# Nanobody substitutions against an Acidocella CHAP domain-containing protein

The target is a CHAP domain-containing protein from Acidocella.

Target sequence: MAHFDKDKFAEYITAHVSKQRFGEGRCAHYVRMALAAAGMRPVTWPEPARLWGGTLLALGFIPVPAPNYVPQKGDIVVIQPVKAGEAGHIEGYNGKNWVSDFVQDDFWPSHMYAKAKPGFVVYRRAD

Starting nanobody, numbered sequentially along the chain: QVQLVESGGGLVQPGRSLRLSCAASGYEFEYYAFAWYRQAPGKQRELVASIYEGHYTIYADSVKGRFTISRDNGKNTVYLQMNSLKPEDTAVYYCNVISGDYWGQGTQVTVSS

A model of the two together, with the target as the first chain:
Amino acid sequence: MAHFDKDKFAEYITAHVSKQRFGEGRCAHYVRMALAAAGMRPVTWPEPARLWGGTLLALGFIPVPAPNYVPQKGDIVVIQPVKAGEAGHIEGYNGKNWVSDFVQDDFWPSHMYAKAKPGFVVYRRAD
Amino acid sequence: QVQLVESGGGLVQPGRSLRLSCAASGYEFEYYAFAWYRQAPGKQRELVASIYEGHYTIYADSVKGRFTISRDNGKNTVYLQMNSLKPEDTAVYYCNVISGDYWGQGTQVTVSS
């Protein structure tokens, strides 16, 4: 029913990042706002990013298998936290970069994530 | 950090069944996604089945209809029920947290007359 406008998602999330360098630690907020702008308005949205798998499934996103993965505009990744109980991370692909509350230089949002390489799931909607 | 221990492998005749178990230790098991992989001698590791939040599952074509992945969040355990086993299913089977580069010792499954 609802259509996911991937171009609008990419444009919105890129244009509406936090003004603070490396963001303000609210990645789920920025991804949620970009989803809403793109026609994807969840009924519930948890505060911690690590819990977003269920929300994305409810919006009609499905997991994308990791082997041979190639990012596509509109893909969203939920990354589990480096330390138990922390928020984790959520980011969207704009066609060039992964974006959360800031435009990221690579897939991992920080050196600590890149070192720990916690588990993650890529989600895609087939619109 | 999640730790995974596979068990349940063995030697069985073609057409028989085995159930593999993957005991997980760590926090918030229910929010992690898991997969079973297998690697036969001289071959690349291949995805067999995966299970995500909400019991969403994906299977390799070669095992669809014969294998079932499941999870018990109360026991922090992932299962692979393997029915109608064939010699081609002979491999070391590994449980993995999806997208982690984390491989245990695995459990050997041998299907032979």
């Amino acid at each position: 029913m609802a259509h996911f406008d991937k171009d609008k998602f990419a444009e919105y999330i890129t244009a509406h990042v936090s003004k603070q360098r490396f963001g303000e630690g609210r990645c789920a907020h920025y991804v949620r706002m970009a989803l809403a702008a793109a026609g994807m308005r969840p009924v519930t949205w948890p505060e911690p990013a690590r819990l977003w798998g269920g929300t994305l499934l409810a919006l009609g996103f499905i997991p994308v298998p990791a082997p041979n993965y190639v990012p596509q505009k509109g893909d969203i990744v939920v990354i589990q936290p480096v330390k138990a109980g922390e928020a984790g991370h959520i980011e969207g692909y704009n066609g060039k970069n992964w974006v959360s509350d800031f435009v990221q230089d690579d897939f991992w949002p920080s050196h600590m994530y890149a070192k720990a390489k916690p588990g993650f799931v890529v989600y895609r909607r087939a619109d | 950090q999640v730790q995974l221990v596979e068990s349940g492998g063995g030697l069985v005749q073609p057409g028989r069944s085995l159930r593999l178990s993957c005991a997980a230790s760590g926090y918030e098991f229910e929010y992690y996604a898991f997969a079973w992989y297998r690697q036969a001698p001289g071959k690349q590791r291949e995805l067999v089945a995966s299970i995500y939040e909400g019991h969403y599952t994906i299977y390799a074509d070669s095992v669809k209809g014969r294998f079932t992945i499941s999870r018990d969040n109360g026991k922090n355990t992932v299962y692979l029920q393997m029915n109608s086993l064939k010699p081609e299913d002979t491999a070391v089977y590994y449980c993995n947290v999806i997208s982690g580069d984390y491989w245990g010792q695995g459990t050997q499954v041998t299907v032979s007359s």

All structures and changes in binding described here are computed predictions, not measurements.

## Aspartate in place of Glu28

With aspartate in place of the binder's Glu28, the predicted interaction is undisturbed. Both residues at this CDR1 position rest against the target's helical Arg50 and form a salt bridge with it, so the shorter acid apparently reaches far enough. The starting design remains the reference, the best design so far.

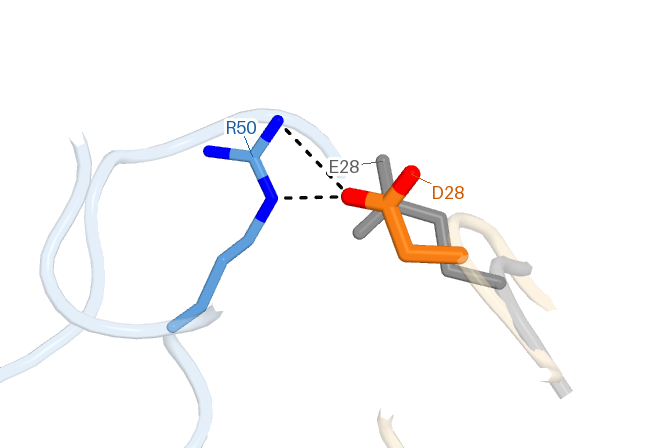
Aspartate in place of Glu28 beside target Arg50, with the old side chain gray, the new one orange and target residues blue. Each close-up shows one of several predicted models, with close polar atoms joined by dashes; the text follows the consensus of the predictions, so the two can differ.

## Tryptophan in place of Tyr27

Introducing tryptophan in place of Tyr27, in CDR1, gives no shift in predicted binding. The tyrosine touches the target's Ala84, whereas the larger ring finds no stable partner, which suggests that this contact contributes little. The reference stands.

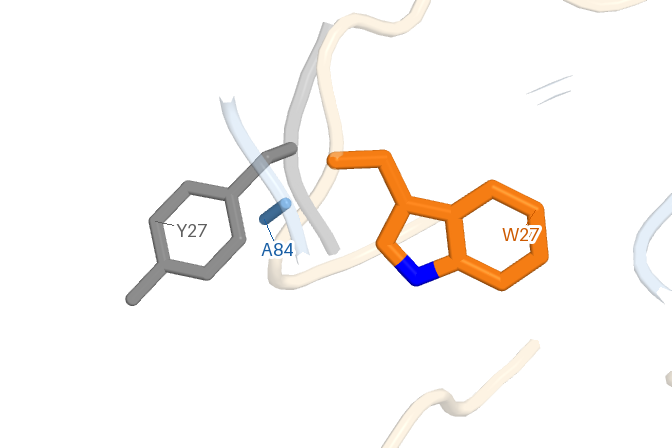
Tryptophan in place of Tyr27, shown with target Ala84.

## Leucine in place of Tyr27

Following the substitution of leucine in place of Tyr27, the complex shows greatly improved predicted binding. Leucine also gives up target Ala84 without finding another partner. Elsewhere, binder Ile58 now meets target Pro65 and binder Tyr102 meets target Pro118, while binder Tyr56 leaves target Ile62 and binder Ser99 loses its hydrogen bond to the target's Phe120 backbone.

The benefit may be indirect, with a smaller aliphatic residue letting the binder settle differently. This candidate becomes the reference.

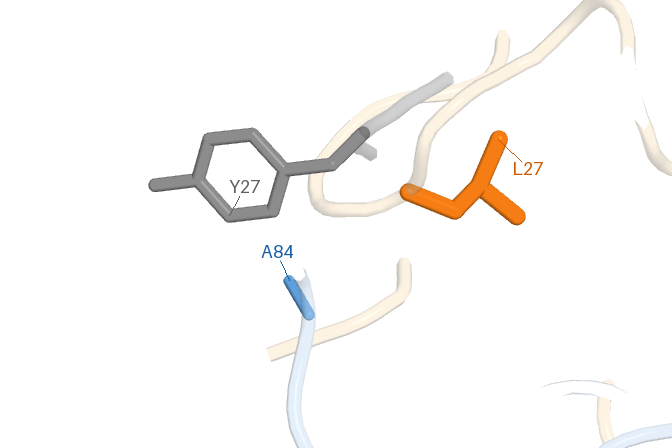
Leucine in place of Tyr27, shown with target Ala84.

## Asparagine in place of Tyr32

The candidate with asparagine in place of Tyr32 is expected to bind less avidly than the reference. This CDR1 position still contacts the target's loop residue Gln80, but a small amide offers less surface than an aromatic ring. Binder Ser99 regains its hydrogen bond to target Phe120, and binder Glu53 loses contact with target Gly53. Tyr32 is kept.

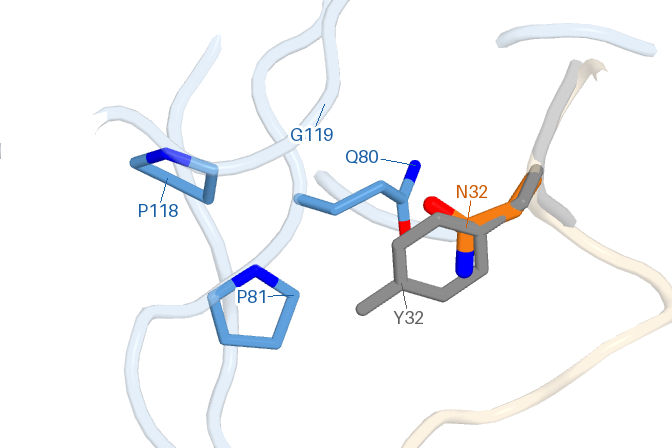
Asparagine in place of Tyr32, shown with target Gln80, Pro81, Pro118 and Gly119.

## Serine in place of Tyr32

Owing to serine in place of Tyr32, the modelled interaction is severely undermined. Serine only grazes target Gln80, and binder Ile58 separates from target Pro65. Hydrogen bonds gained from binder Glu28 and Ser99 to the backbones of target Gly85 and Phe120, respectively, apparently cannot make up for the lost packing. The substitution is dropped.

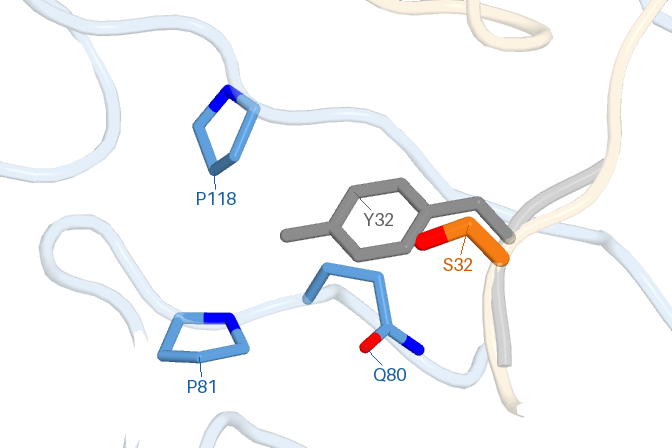
Serine in place of Tyr32, shown with target Gln80, Pro81 and Pro118.

## Leucine in place of Ile58

Introducing leucine in place of Ile58, in CDR2, leaves predicted binding about the same. Either isomer provides a nonpolar surface for the target's Pro65. Binder Tyr56 gains contacts with target Leu57 and Ile62 to no evident benefit, and the reference keeps Ile58.

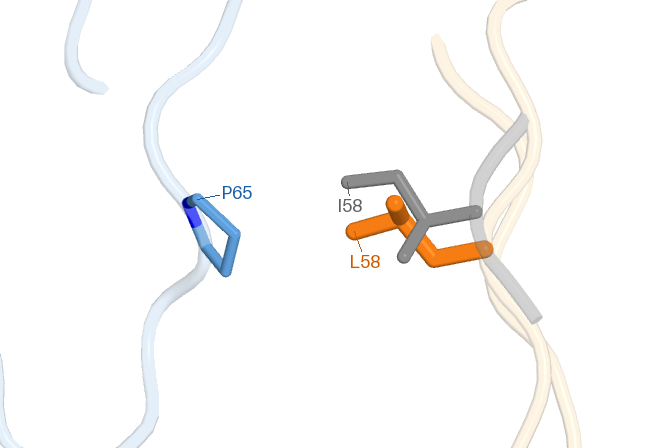
Leucine in place of Ile58, shown with target Pro65.

## Isoleucine in place of Tyr52

Following the substitution of isoleucine in place of Tyr52, predicted binding is greatly impaired. In the reference, this CDR2 tyrosine lies against the target's Pro63 and Val121. The candidate cannot be placed reliably on the target, so its contacts are unknown, but hydrophobic character alone appears insufficient. Tyr52 stays.

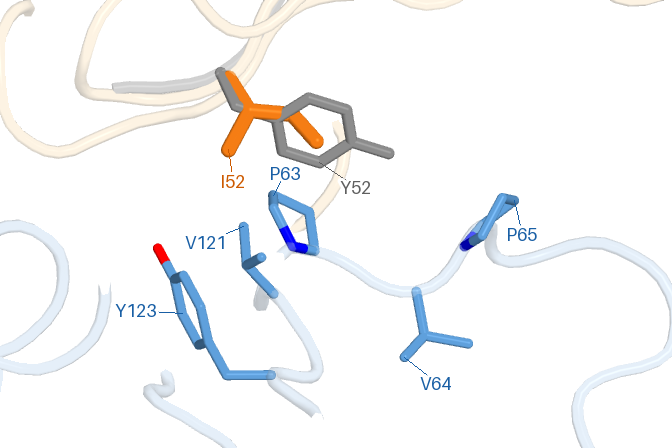
Isoleucine in place of Tyr52, laid onto the reference pose with target Pro63, Val64, Pro65, Val121 and Tyr123.

## Valine in place of Tyr52

The candidate with valine in place of Tyr52 is expected to bind far less avidly than the reference. Again no trustworthy binding arrangement emerges. Both branched residues lack the reach and flat face of tyrosine, which may be needed to span target Pro63 and Val121. The reference is unchanged.

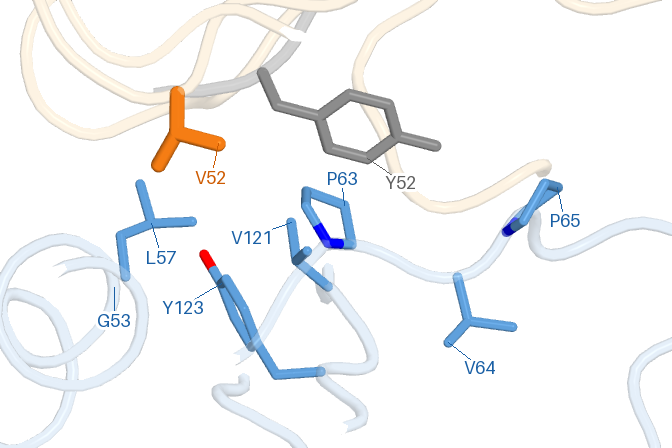
Valine in place of Tyr52, shown with target residues including Pro63, Val64, Pro65 and Val121.

## Glutamine in place of Glu53

With glutamine in place of the binder's Glu53, the predicted interaction is weakened. The CDR2 glutamate sits against the target's helix at Gly53 and hydrogen-bonds to the backbone of target Gly54. Glutamine keeps the bond but loses the Gly53 contact, while binder Ser99 recovers its bond to target Phe120. The lost packing or the lost charge could be responsible, and Glu53 is retained.

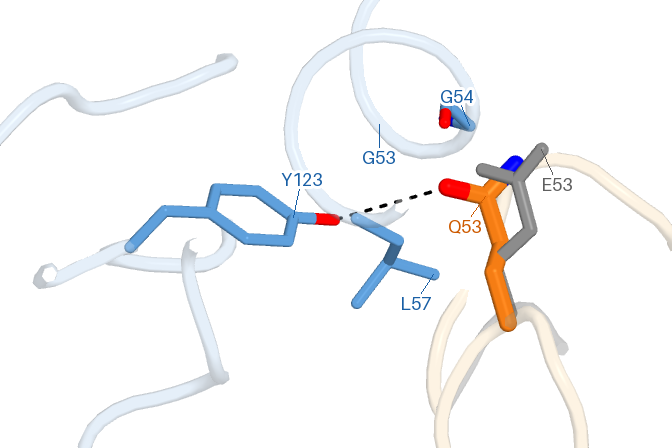
Glutamine in place of Glu53, shown with target Gly53, Gly54, Leu57 and Tyr123.

## Valine in place of Ile98

Introducing valine in place of Ile98 brings an improvement in predicted binding. Both residues at this CDR3 position form a backbone-to-backbone hydrogen bond with Phe120 in a target strand. Valine keeps the β-branching that suits such pairing with less bulk, although the contacts do not explain the gain. This candidate, carrying Leu27 and Val98, becomes the reference.

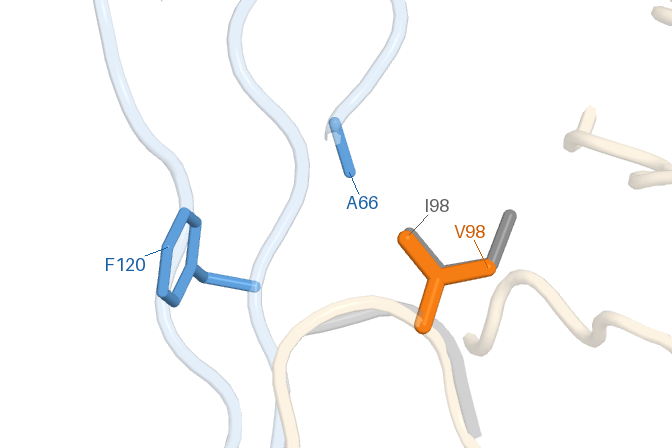
Valine in place of Ile98, shown with target Ala66 and Phe120.

## Isoleucine in place of Tyr32

Following the substitution of isoleucine in place of Tyr32, the complex shows impaired predicted binding. Isoleucine still touches target Gln80, so the shape of that contact seems to matter. Binder Glu53 trades a contact with target Leu57 for a hydrogen bond to the target's Gly54 backbone, and binder Ser99 bonds to target Phe120. The tyrosine remains.

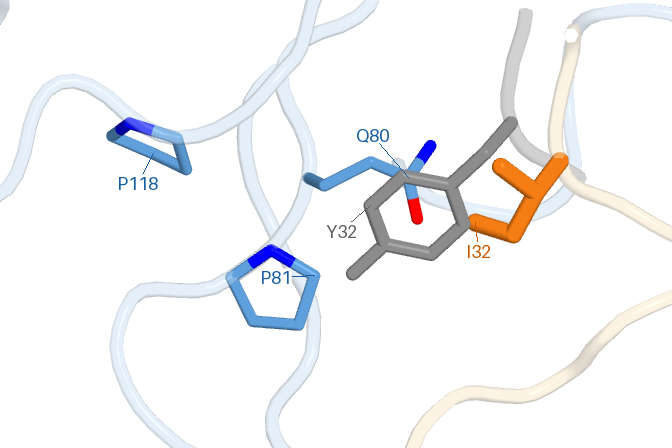
Isoleucine in place of Tyr32, shown with target Gln80, Pro81 and Pro118.

## Leucine in place of Ile58, alongside Val98

The candidate with leucine in place of Ile58 is expected to bind about as well as the current reference. The contact with target Pro65 persists, again suggesting tolerance of either branching pattern. Ile58 is kept.

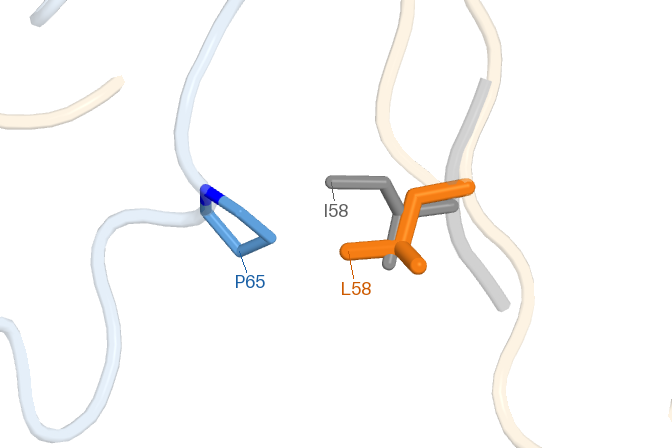
Leucine in place of Ile58 in the Val98 design, shown with target Pro65.

## Tryptophan in place of Asp101

Owing to tryptophan in place of Asp101, the modelled interaction is strongly undermined. The CDR3 aspartate lies against the target's Lys117, and their backbones share a hydrogen bond. Tryptophan still touches the lysine but loses that bond. Binder Val98 also loses its bond to target Phe120, binder Tyr102 leaves target Pro118, and binder Glu53 shifts from target Leu57 to a bond with target Gly54.

The bulky ring probably pushes CDR3 out of its backbone pairing, and removing an acid near a lysine may add to the cost. The substitution is dropped.

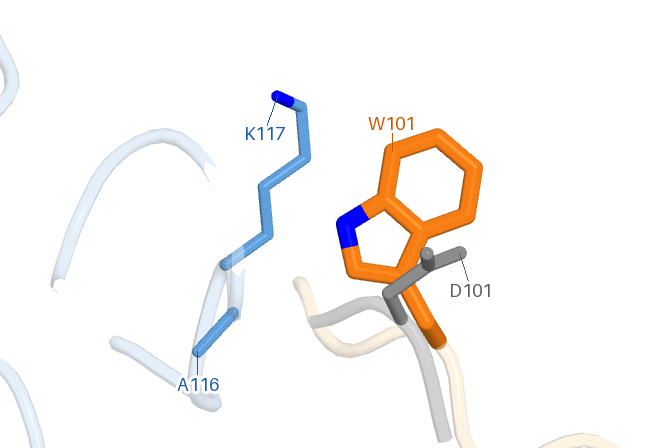
Tryptophan in place of Asp101, shown with target Ala116 and Lys117.

## Alanine in place of Gly54

Introducing alanine in place of the binder's Gly54, in CDR2, produces no real shift in predicted binding. Both residues only brush the target's Leu57, so there seems to be room for a methyl group. Binder Glu53 exchanges its contact with that leucine for a bond to the target's Gly54 backbone. The reference stands.

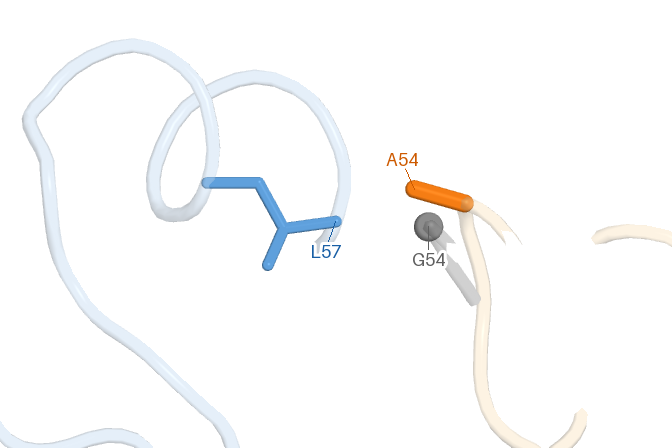
Alanine in place of binder Gly54, shown with target Leu57.

## Alanine in place of Tyr32

Following the substitution of alanine in place of Tyr32, predicted binding is impaired. Alanine has no lasting contact with the target, presumably being too short to reach Gln80. Binder Ser99 regains its bond to target Phe120, and binder Glu53 leaves target Leu57. The contacts do not establish why serine, tested on an earlier reference, costs more. Tyr32 is retained.

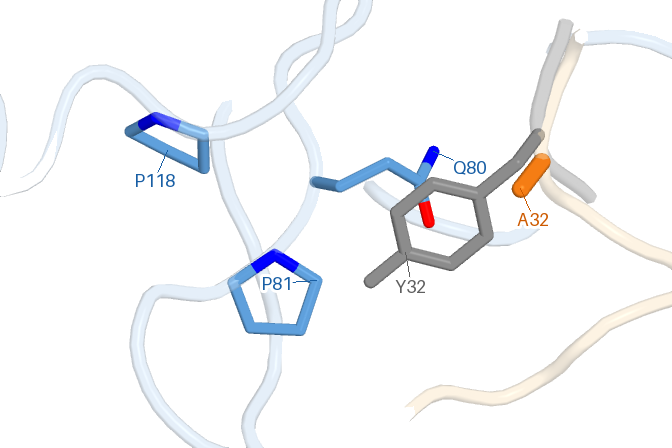
Alanine in place of Tyr32, shown with target Gln80, Pro81 and Pro118.

## Aspartate in place of Gly54

The candidate with aspartate in place of the binder's Gly54 is expected to bind far less avidly than the reference. It yields no reliable model of the complex. Since alanine is tolerated, the likely difficulty is a larger, charged group beside the target's nonpolar Leu57. The glycine stays.

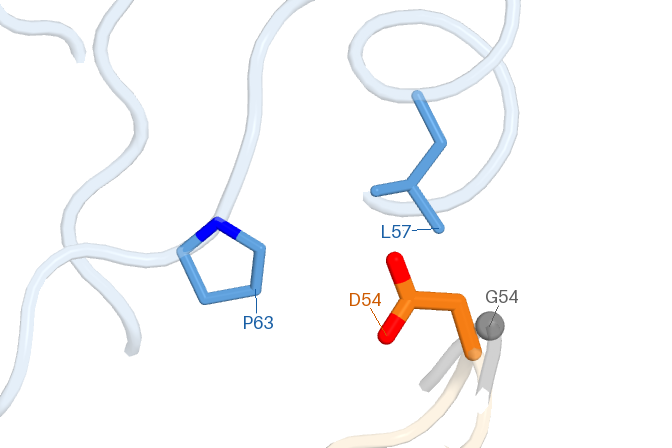
Aspartate in place of binder Gly54, laid onto the reference pose with target Leu57 and Pro63.

## Glycine in place of Ser99

With glycine in place of Ser99, the predicted interaction is reinforced. The CDR3 serine rests on target Phe120, whereas glycine lies only lightly against target Trp108, Lys117, Gly119 and Phe120. Removing the side chain may relieve crowding or let the loop adopt a more suitable backbone shape. This candidate becomes the reference, adding Gly99 to Leu27 and Val98.

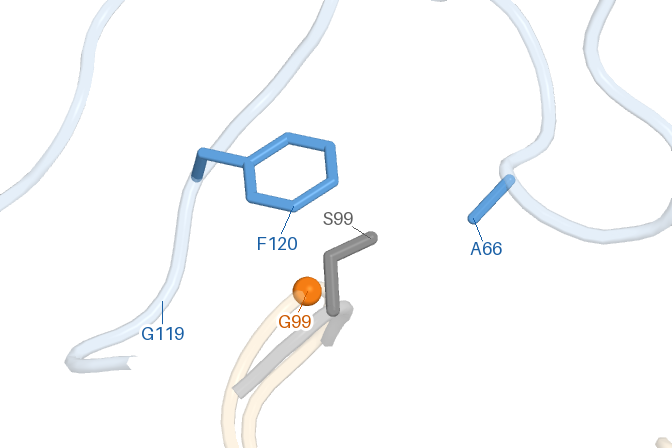
Glycine in place of Ser99, shown with target Ala66, Gly119 and Phe120.

## Aspartate in place of Tyr32

Introducing aspartate in place of Tyr32 brings a decline in predicted binding. Contact with target Gln80 persists, while binder Tyr37 reaches target Pro67 and binder Tyr56 reaches target Ile62. These additions apparently fail to offset the exchange of a broad ring for a short acid. The reference is unchanged.

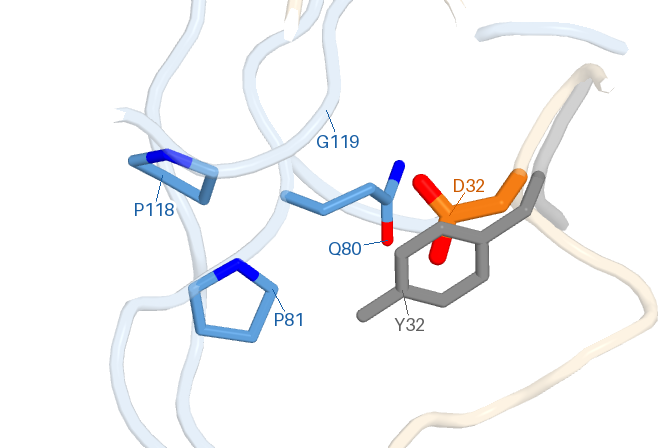
Aspartate in place of Tyr32, shown with target Gln80, Pro81, Pro118 and Gly119.

## Leucine in place of Tyr32

Following the substitution of leucine in place of Tyr32, the complex shows poorer predicted binding. Leucine still meets target Gln80, and no other contact changes. Together with the other replacements here, this suggests a preference for tyrosine's ring, its hydroxyl or both. Tyr32 is kept.

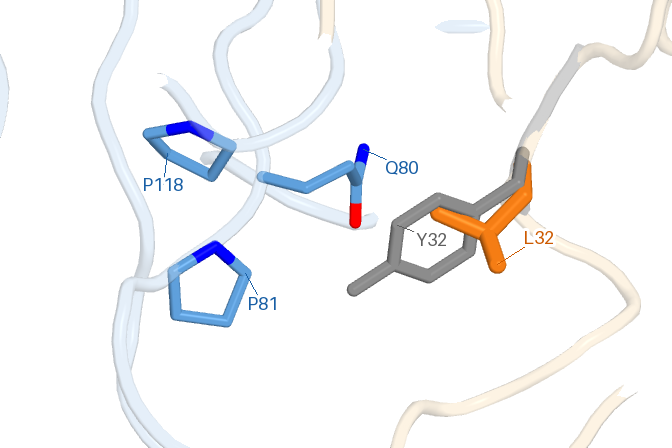
Leucine in place of Tyr32, shown with target Gln80, Pro81 and Pro118.

## The final design and what the predictions favor

The best design carries leucine in place of Tyr27, valine in place of Ile98 and glycine in place of Ser99. Its interface is modelled with confidence, and it is predicted to bind far better than the starting nanobody.

Final sequence: QVQLVESGGGLVQPGRSLRLSCAASGLEFEYYAFAWYRQAPGKQRELVASIYEGHYTIYADSVKGRFTISRDNGKNTVYLQMNSLKPEDTAVYYCNVVGGDYWGQGTQVTVSS

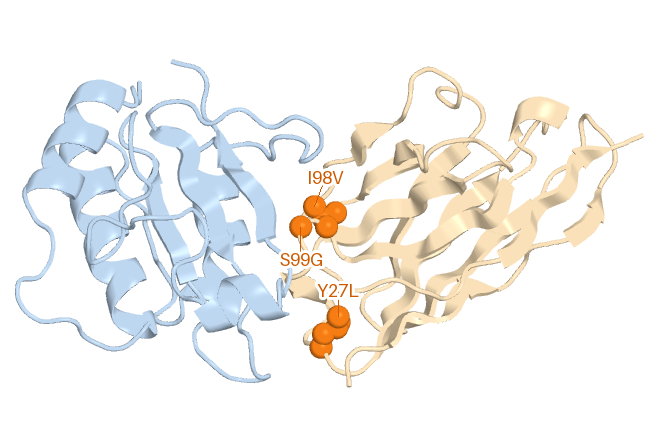
The final complex, with the target pale blue, the binder pale orange and side chains that differ from the start as orange spheres.

In CDR1, the predictions favor an acid of either length at position 28 for target Arg50, and tyrosine at 32 against target Gln80. Leucine is preferred to tyrosine or tryptophan at 27, although it makes no steady contact itself. Binder Tyr31, which is not varied, touches target Leu51 and forms a backbone hydrogen bond with target Gln80.

In CDR2, they favor tyrosine at 52 across target Pro63 and Val121, glutamate at 53 against the target helix, glycine or alanine at 54, and isoleucine or leucine at 58 on target Pro65. Binder Tyr56 and framework Leu47, also unvaried, cover target Pro63 and Pro67, respectively.

In CDR3, they favor compact residues that preserve backbone pairing: Val98 bonded to target Phe120, glycine at 99, and Asp101 bonded to target Lys117, with binder Tyr102 resting on target Pro118.

The changes to avoid, on these predictions, are smaller nonaromatic residues at binder positions 32 and 52, glutamine at 53, aspartate at 54 and tryptophan at 101. Contacts gained elsewhere do not appear to compensate for losing the tyrosine packing or the CDR3 backbone pairing.